The target was a bacterial Activator of Hsp90 ATPase homologue 1/2-like C-terminal domain-containing protein.

Target sequence: MTTLPAAAFDPALDLELKREVAVPPHLVWRAWTEPALLTQWFTPAPWRTTHCEIDLRPGGQFRTVMEGPNGEKNDSTGCFLFVVPETLLVFTDALGPGYRPLGSGFMTASIAIEPTATGTLYTARALHKDEAGRKQHEEMGFQQGWGTALDQLVALVRGM

Starting binder sequence: NWKIFFMAFAVSNLLEEFKQASDEEDEDPIEKLLRAIERLLEILEEMAEDLDEEEEEEYANILSFIIRVLKEVVKELKIKAKQ

Structure prediction before any mutation:
Amino acid sequence: MTTLPAAAFDPALDLELKREVAVPPHLVWRAWTEPALLTQWFTPAPWRTTHCEIDLRPGGQFRTVMEGPNGEKNDSTGCFLFVVPETLLVFTDALGPGYRPLGSGFMTASIAIEPTATGTLYTARALHKDEAGRKQHEEMGFQQGWGTALDQLVALVRGM
Amino acid sequence: NWKIFFMAFAVSNLLEEFKQASDEEDEDPIEKLLRAIERLLEILEEMAEDLDEEEEEEYANILSFIIRVLKEVVKELKIKAKQ
């Protein structure tokens, strides 16, 4: 196997945010993989990520607890599928820790991190089961939401 | 699952867009916001139809609350749009 499991982009099922950001790749990786950092950027304000658990290995737990301004709570768990340090992170909410099937899942996400002369080329993709899921995510503001989260990541990293 | 968060974030974006729409120069901000909220309601109601309430009760309750709030906002926006 000569390539990563991130398949070719399928415009019927996938959404993508691709941006060059002026921060180093290893700090983008740390922001994604250290719970104490992830909680500071992962959700656009006024939502907060209040708790995060990261077992950084294939099949390891990825859990986030998010809270909204009116007492809304989202406690979601999935697992990592692929972990290549400073290069590629793939996770899903369709499987729990140890690859245990869950009754439902919304997406598999991949975060590709590539060094450039001025920083990092950041490619985030969300993969969906069907066109309806892709459409729902797009209409819920994928570009704006994932873009805002990336802006918060960059701001965090720059202040380090 | 993370779907509920993305839905709640979409609601937050619509509310922020509404606040900024009073500064728009080229389109009726009330009609733009009404269209966006009605599209979001279609998505949310489809998601609600797909939920297994026995296994996803917390998500079903949150979704139901958000749908109710958005329907009230639509009702008020339609009243303002007819003035």

All structures and binding outcomes here are computed predictions, not experimental measurements.

## Step 1: A8L

Swapping A8L in the binder's first helix was predicted to be beneficial. The starting design had no reliable placement on the target, whereas the new one settled with L8 against target P44 and W47. Leucine probably reached a nonpolar patch that alanine was too short to cover. The swap was kept.

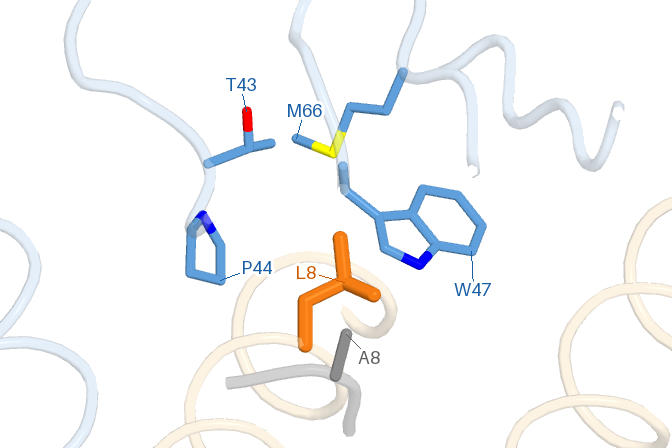
A8L near target T43, P44, W47 and M66, with the old side chain gray, the new one orange and target residues blue. Only one of the repeated predictions is pictured each time, with dashes for its possible hydrogen bonds; a bond that most other predictions lack is treated as absent in the text.

## Step 2: L8K

L8K left the modelled interaction about as strong as before. Lysine gave up target P44 but still lay against W47, and it hydrogen-bonded to the target's K73 backbone as the binder shifted. Its long hydrocarbon stem may have partly stood in for leucine. L8 stayed.

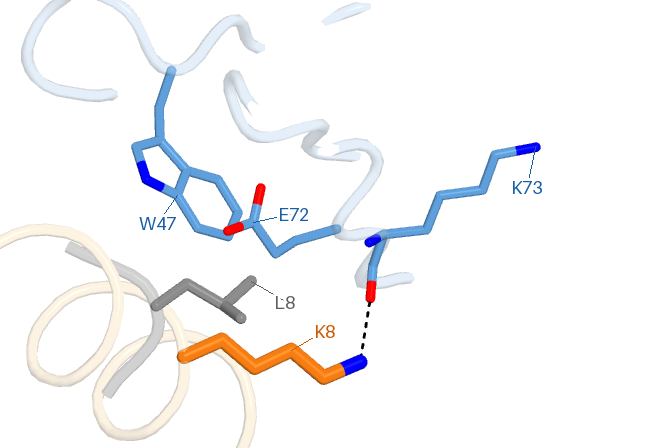
L8K with target W47, E72 and K73.

## Step 3: L8N

With L8N, the modelled interaction got weaker. The binder could no longer be placed with confidence, plausibly because a short, polar amide could not cover target P44 and W47. Leucine was retained.

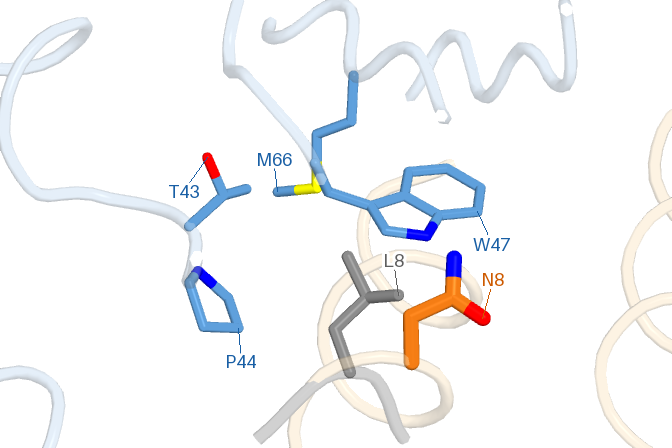
L8N beside target T43, P44, W47 and M66.

## Step 4: W2L

W2L, near the start of helix 1, made the modelled interaction much stronger. Tryptophan had spread across target F62, S76, T77, G78, F91 and D93 and hydrogen-bonded to T64. Leucine sat against F91, D93 and M107, preserving the backbone hydrogen bond to D93.

Meanwhile, binder F5 traded target M66 for W41, and binder F6 traded target F106 for M140 and G141. The smaller residue may have let these phenylalanines seat better. W2L joined the best design so far.

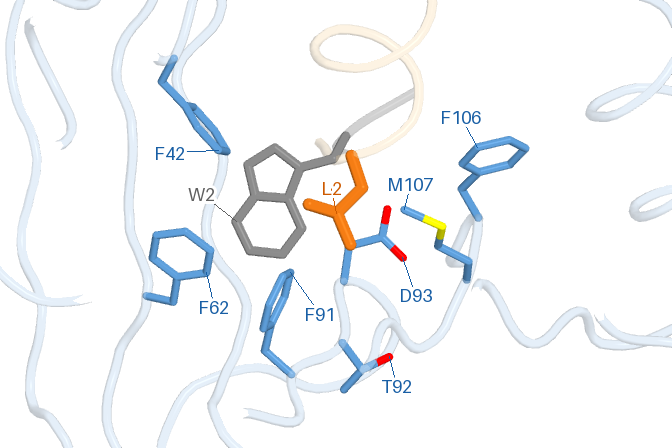
W2L among target F42, F62, F91, T92, D93, F106 and M107.

## Step 5: L8D

L8D was predicted to be strongly deleterious, and no dependable binding arrangement remained. Aspartate offered a charge but little nonpolar surface to target P44 and W47, so it was dropped. Taken together, the variants suggested that position 8 needed a long hydrocarbon portion, which leucine and lysine both supplied.

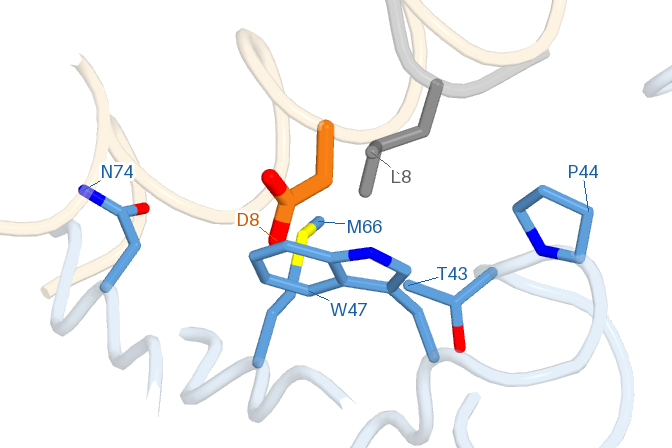
L8D near target T43, P44, W47, M66 and N74.

## Step 6: F9L

The modelled interaction became much weaker with F9L in helix 1. The phenyl ring had fitted between target F42, T43 and P44 on one side and helical G145, T148, A149 and Q152 on the other. Leucine touched only P44 and W47, the binder moved, and its F5 lost target W41. Hydrophobicity alone was apparently not enough here, and F9 remained.

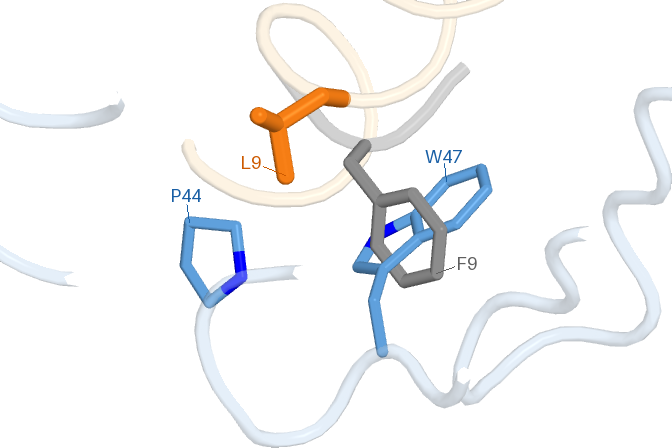
F9L with target P44 and W47.

## Step 7: N1K, K3S, I4H, S12Q

Together, N1K, K3S, I4H and S12Q greatly weakened the modelled interaction. Beforehand, the binder's N1 backbone had hydrogen-bonded to target S76, K3 had met F106 and hydrogen-bonded to Q136, I4 had touched N74, and S12 had touched P44. The variant had no trustworthy placement, so no single swap could be blamed. All were discarded.

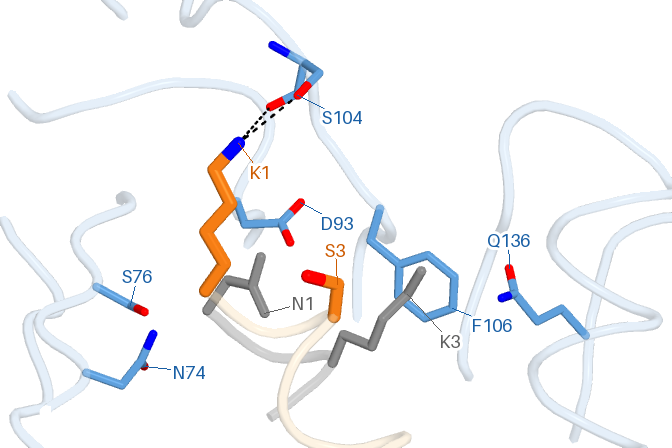
N1K and K3S with target N74, S76, D93, S104, F106 and Q136.

## Step 8: L44W

In helix 2, L44W was predicted to be highly deleterious. Leucine had only grazed target M140, yet tryptophan left the binder's position uncertain. Such a light contact did not explain the loss, though the bulky ring may have crowded the interface or the binder's own helices. L44 was left in place.

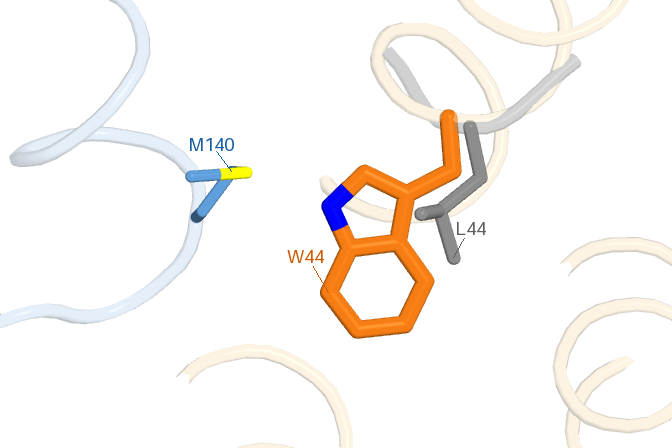
L44W beside target M140.

## Step 9: N13Y, A36R, N61D, S64R

The combination of N13Y, A36R, N61D and S64R strengthened the modelled interaction. Binder Y13 still rested on target Q144 but lacked asparagine's hydrogen bond to T148, and R36 newly brushed Q144. Binder position 61 skimmed target E72 before and after, while position 64 made no lasting contact either way. These contacts offered no clear explanation for the gain, and the swaps went forward as a group.

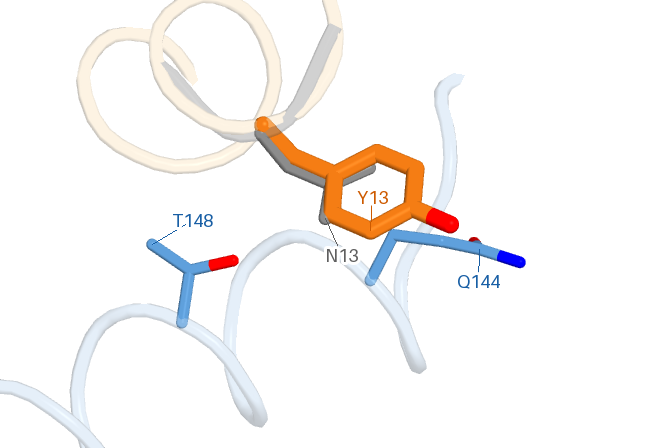
N13Y with target Q144 and T148.

## Step 10: N1G, M7L, S12A, F65V

N1G, M7L, S12A and F65V were jointly predicted to be beneficial. The backbone hydrogen bond from binder position 1 moved from target S76 to N74. Binder L7 touched target M140 more lightly than methionine had, A12 stayed on P44, and V65 kept E72 while giving up W47 and P69.

Elsewhere, binder I4 gained target M66 and binder F6 regained target F106. The hydrogen bonds from binder L2 to target D93 and binder K3 to target Q136 disappeared, as did binder R68's salt bridge with target E72. Better nonpolar packing may have outweighed those losses, but no swap could be credited alone. All four were kept.

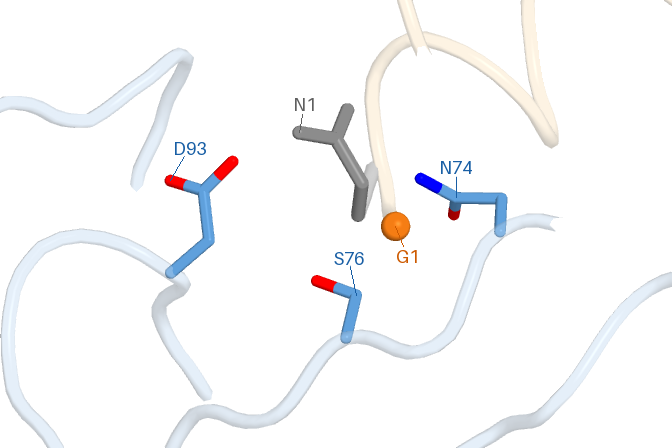
N1G near target N74, S76 and D93.

## Step 11: F9L

Tried on the updated best design so far, F9L again made the modelled interaction much weaker. This time leucine held on to target P44, G145, T148 and A149 but missed F42, T43 and Q152. Binder F5 also lost target W41 and W146. The ring at position 9 seemed both to fill its own site and to help position F5, and it stayed.

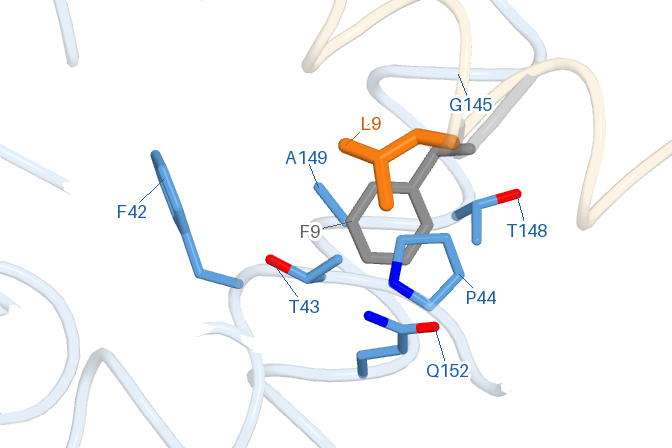
F9L among target F42, T43, P44, G145, T148, A149 and Q152.

## Step 12: F9A, Y13L, E58K, V65F

The set F9A, Y13L, E58K and V65F was predicted to be severely deleterious, leaving no convincing bound arrangement. It removed the F9 ring and altered the binder residues facing target Q144 (Y13), K73 and D75 (E58), and E72 (V65). The F9L results made F9A a likely contributor, although it was not tested alone. None was adopted.

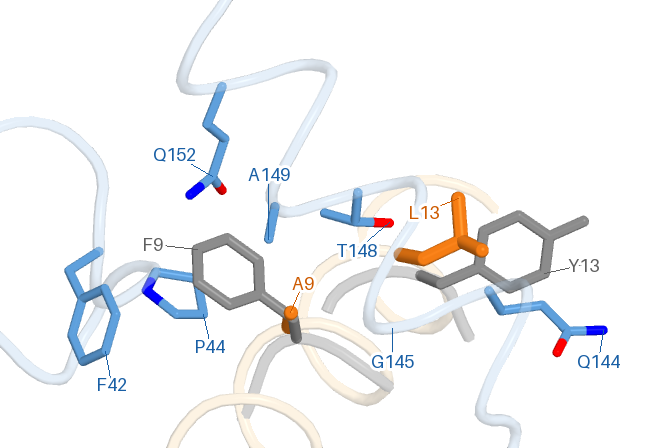
F9A and Y13L with target F42, P44, Q144, G145, T148, A149 and Q152.

## Step 13: L2V, A12D, E58R, I62Q

Combining L2V, A12D, E58R and I62Q weakened the modelled interaction sharply. Binder V2 kept leucine's partners, and D12 put a charge against the nonpolar ring of target P44. In helix 3, R58 lost glutamate's contact with target K73 and its hydrogen bond to the D75 backbone. Binder Q62 left target W47 and only skirted N74, D75 and S76. Any of these could have mattered, and the set was dropped.

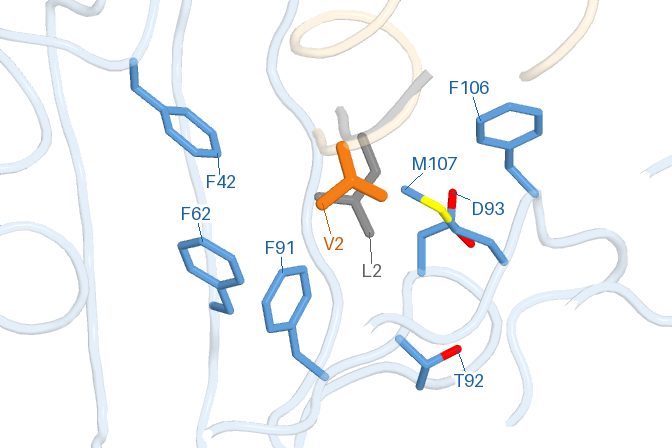
L2V among target F42, F62, F91, T92, D93, F106 and M107.

## Step 14: F5L, F6S, F9L, I62M

A much weaker modelled interaction followed F5L, F6S, F9L and I62M. Binder L5 lost target W41 and A149, and L9 again missed F42, T43 and Q152. Binder F6 had spanned target F106, H137, M140, G141, F142, G145 and W146, whereas serine only touched H137 and hydrogen-bonded to W146. Binder M62 reached beyond target W47 to M66, E67 and E72 through N74, but this apparently could not offset removing the rings. The swaps were not kept.

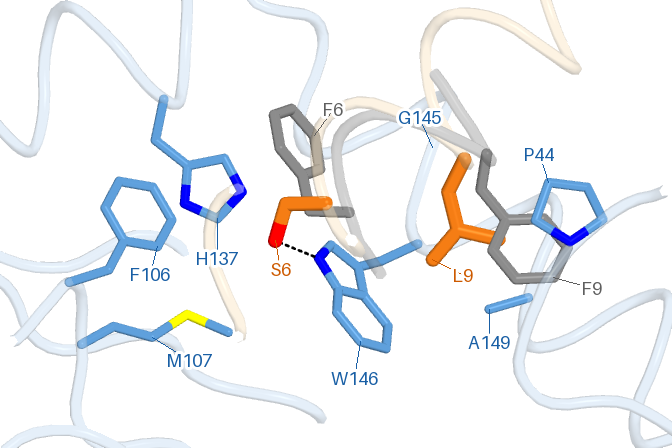
F9L and F6S with target P44, F106, M107, H137, G145, W146 and A149.

## Step 15: F5Y

F5Y, which added just a hydroxyl in helix 1, was predicted to be strongly deleterious. Phenylalanine had nestled against target W41, F42, W146 and A149. Tyrosine instead lay against F42, T43 and M66 and hydrogen-bonded to T64, while binder F6 lost target F106 and M140. The hydroxyl probably suited the aromatic pocket poorly and redirected the ring toward a polar partner. F5 was retained.

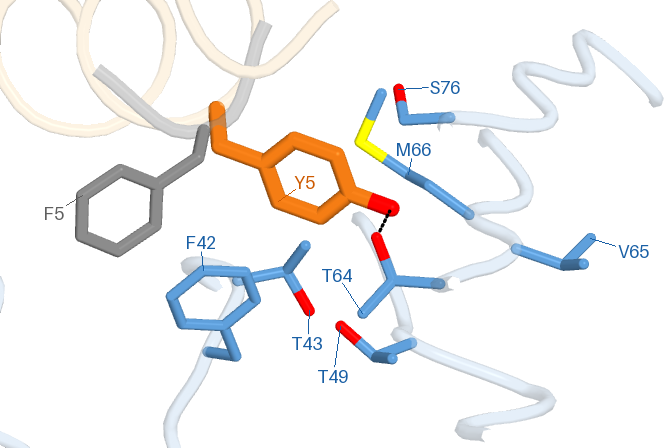
F5Y with target F42, T43, T49, T64, V65, M66 and S76.

## Step 16: V69M

V69M in helix 3 was predicted to be neutral. Neither side chain made sustained contact with the target, which fitted the lack of effect. Valine stayed.

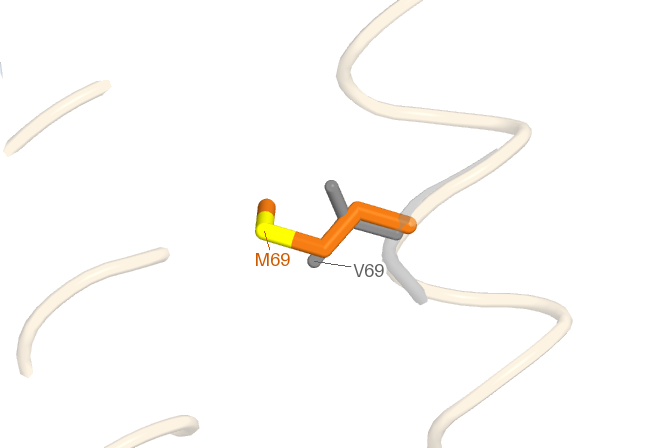
V69M, with no target residue near enough to draw.

## Step 17: F6Y

The modelled interaction got weaker with F6Y in helix 1. Tyrosine kept target F106, H137 and M140 but lost G141, F142, G145 and W146, and binder F5 lost target W41. Glycines let a flat ring lie close to a helix, and the extra hydroxyl may have spoiled that fit. F6 remained.

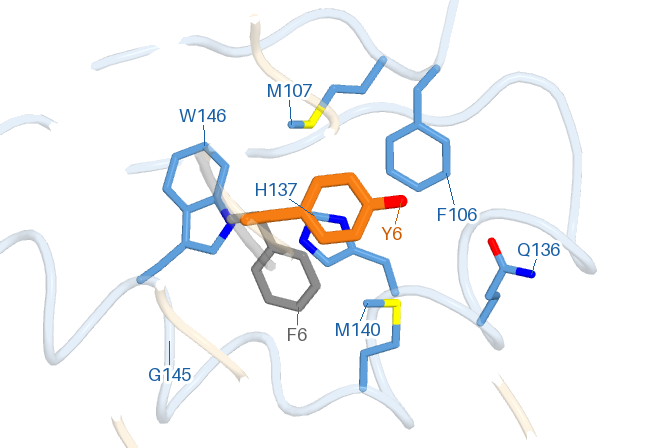
F6Y among target F106, M107, Q136, H137, M140, G145 and W146.

## Step 18: E58Q

E58Q made little difference to the modelled interaction. Glutamate had rested against target K73 and hydrogen-bonded to the D75 backbone, while the glutamine variant made a backbone hydrogen bond with target N74. A negative charge therefore seemed dispensable here. E58 was left unchanged.

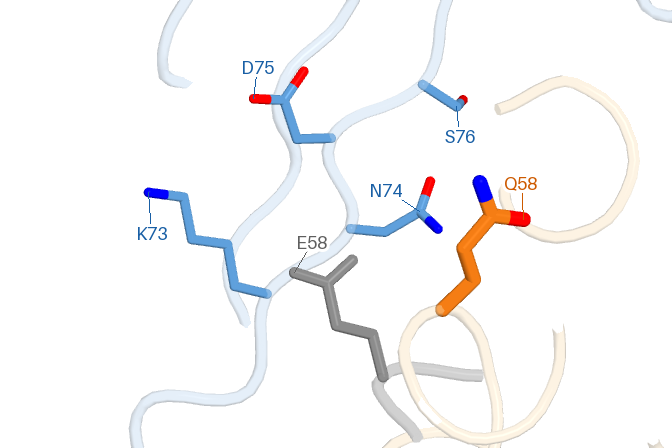
E58Q beside target K73, N74, D75 and S76.

## The final design

The best design overall came from step 10 and carried N1G, W2L, M7L, A8L, S12A, N13Y, A36R, N61D, S64R and F65V. Its modelled interaction was much stronger than the starting design's, and its interface was confidently predicted.

Final binder sequence: GLKIFFLLFAVAYLLEEFKQASDEEDEDPIEKLLRRIERLLEILEEMAEDLDEEEEEEYADILRVIIRVLKEVVKELKIKAKQ

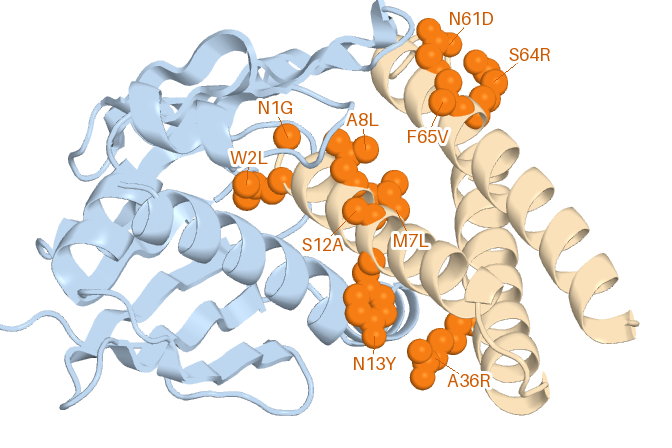
The final complex, with the target pale blue, the binder pale orange and side chains that differ from the start as orange spheres.

## What this target wants

The predictions favored a hydrophobic face on binder helix 1, built around phenylalanines. Binder F5 sat against target W41, F42 and W146, F6 lay between target F106 and the H137 to W146 stretch, and F9 bridged target F42 through P44 to the helix around A149. Leucine was preferred over tryptophan at binder position 2, by target F91 and M107. Position 8 needed a long side chain, leucine or lysine, against target W47.

The other helices added support. Binder L40 and I43 covered target M140, binder R39 formed a salt bridge with target E139, and binder I62 touched target W47. Binder position 58 tolerated glutamine, and position 69 tolerated methionine.

The predictions disfavored tyrosine at binder positions 5 and 6, leucine at 9, alanine or short polar residues at 8, and tryptophan at 44. New hydrogen bonds did not make up for disturbing the fit of the phenylalanine rings.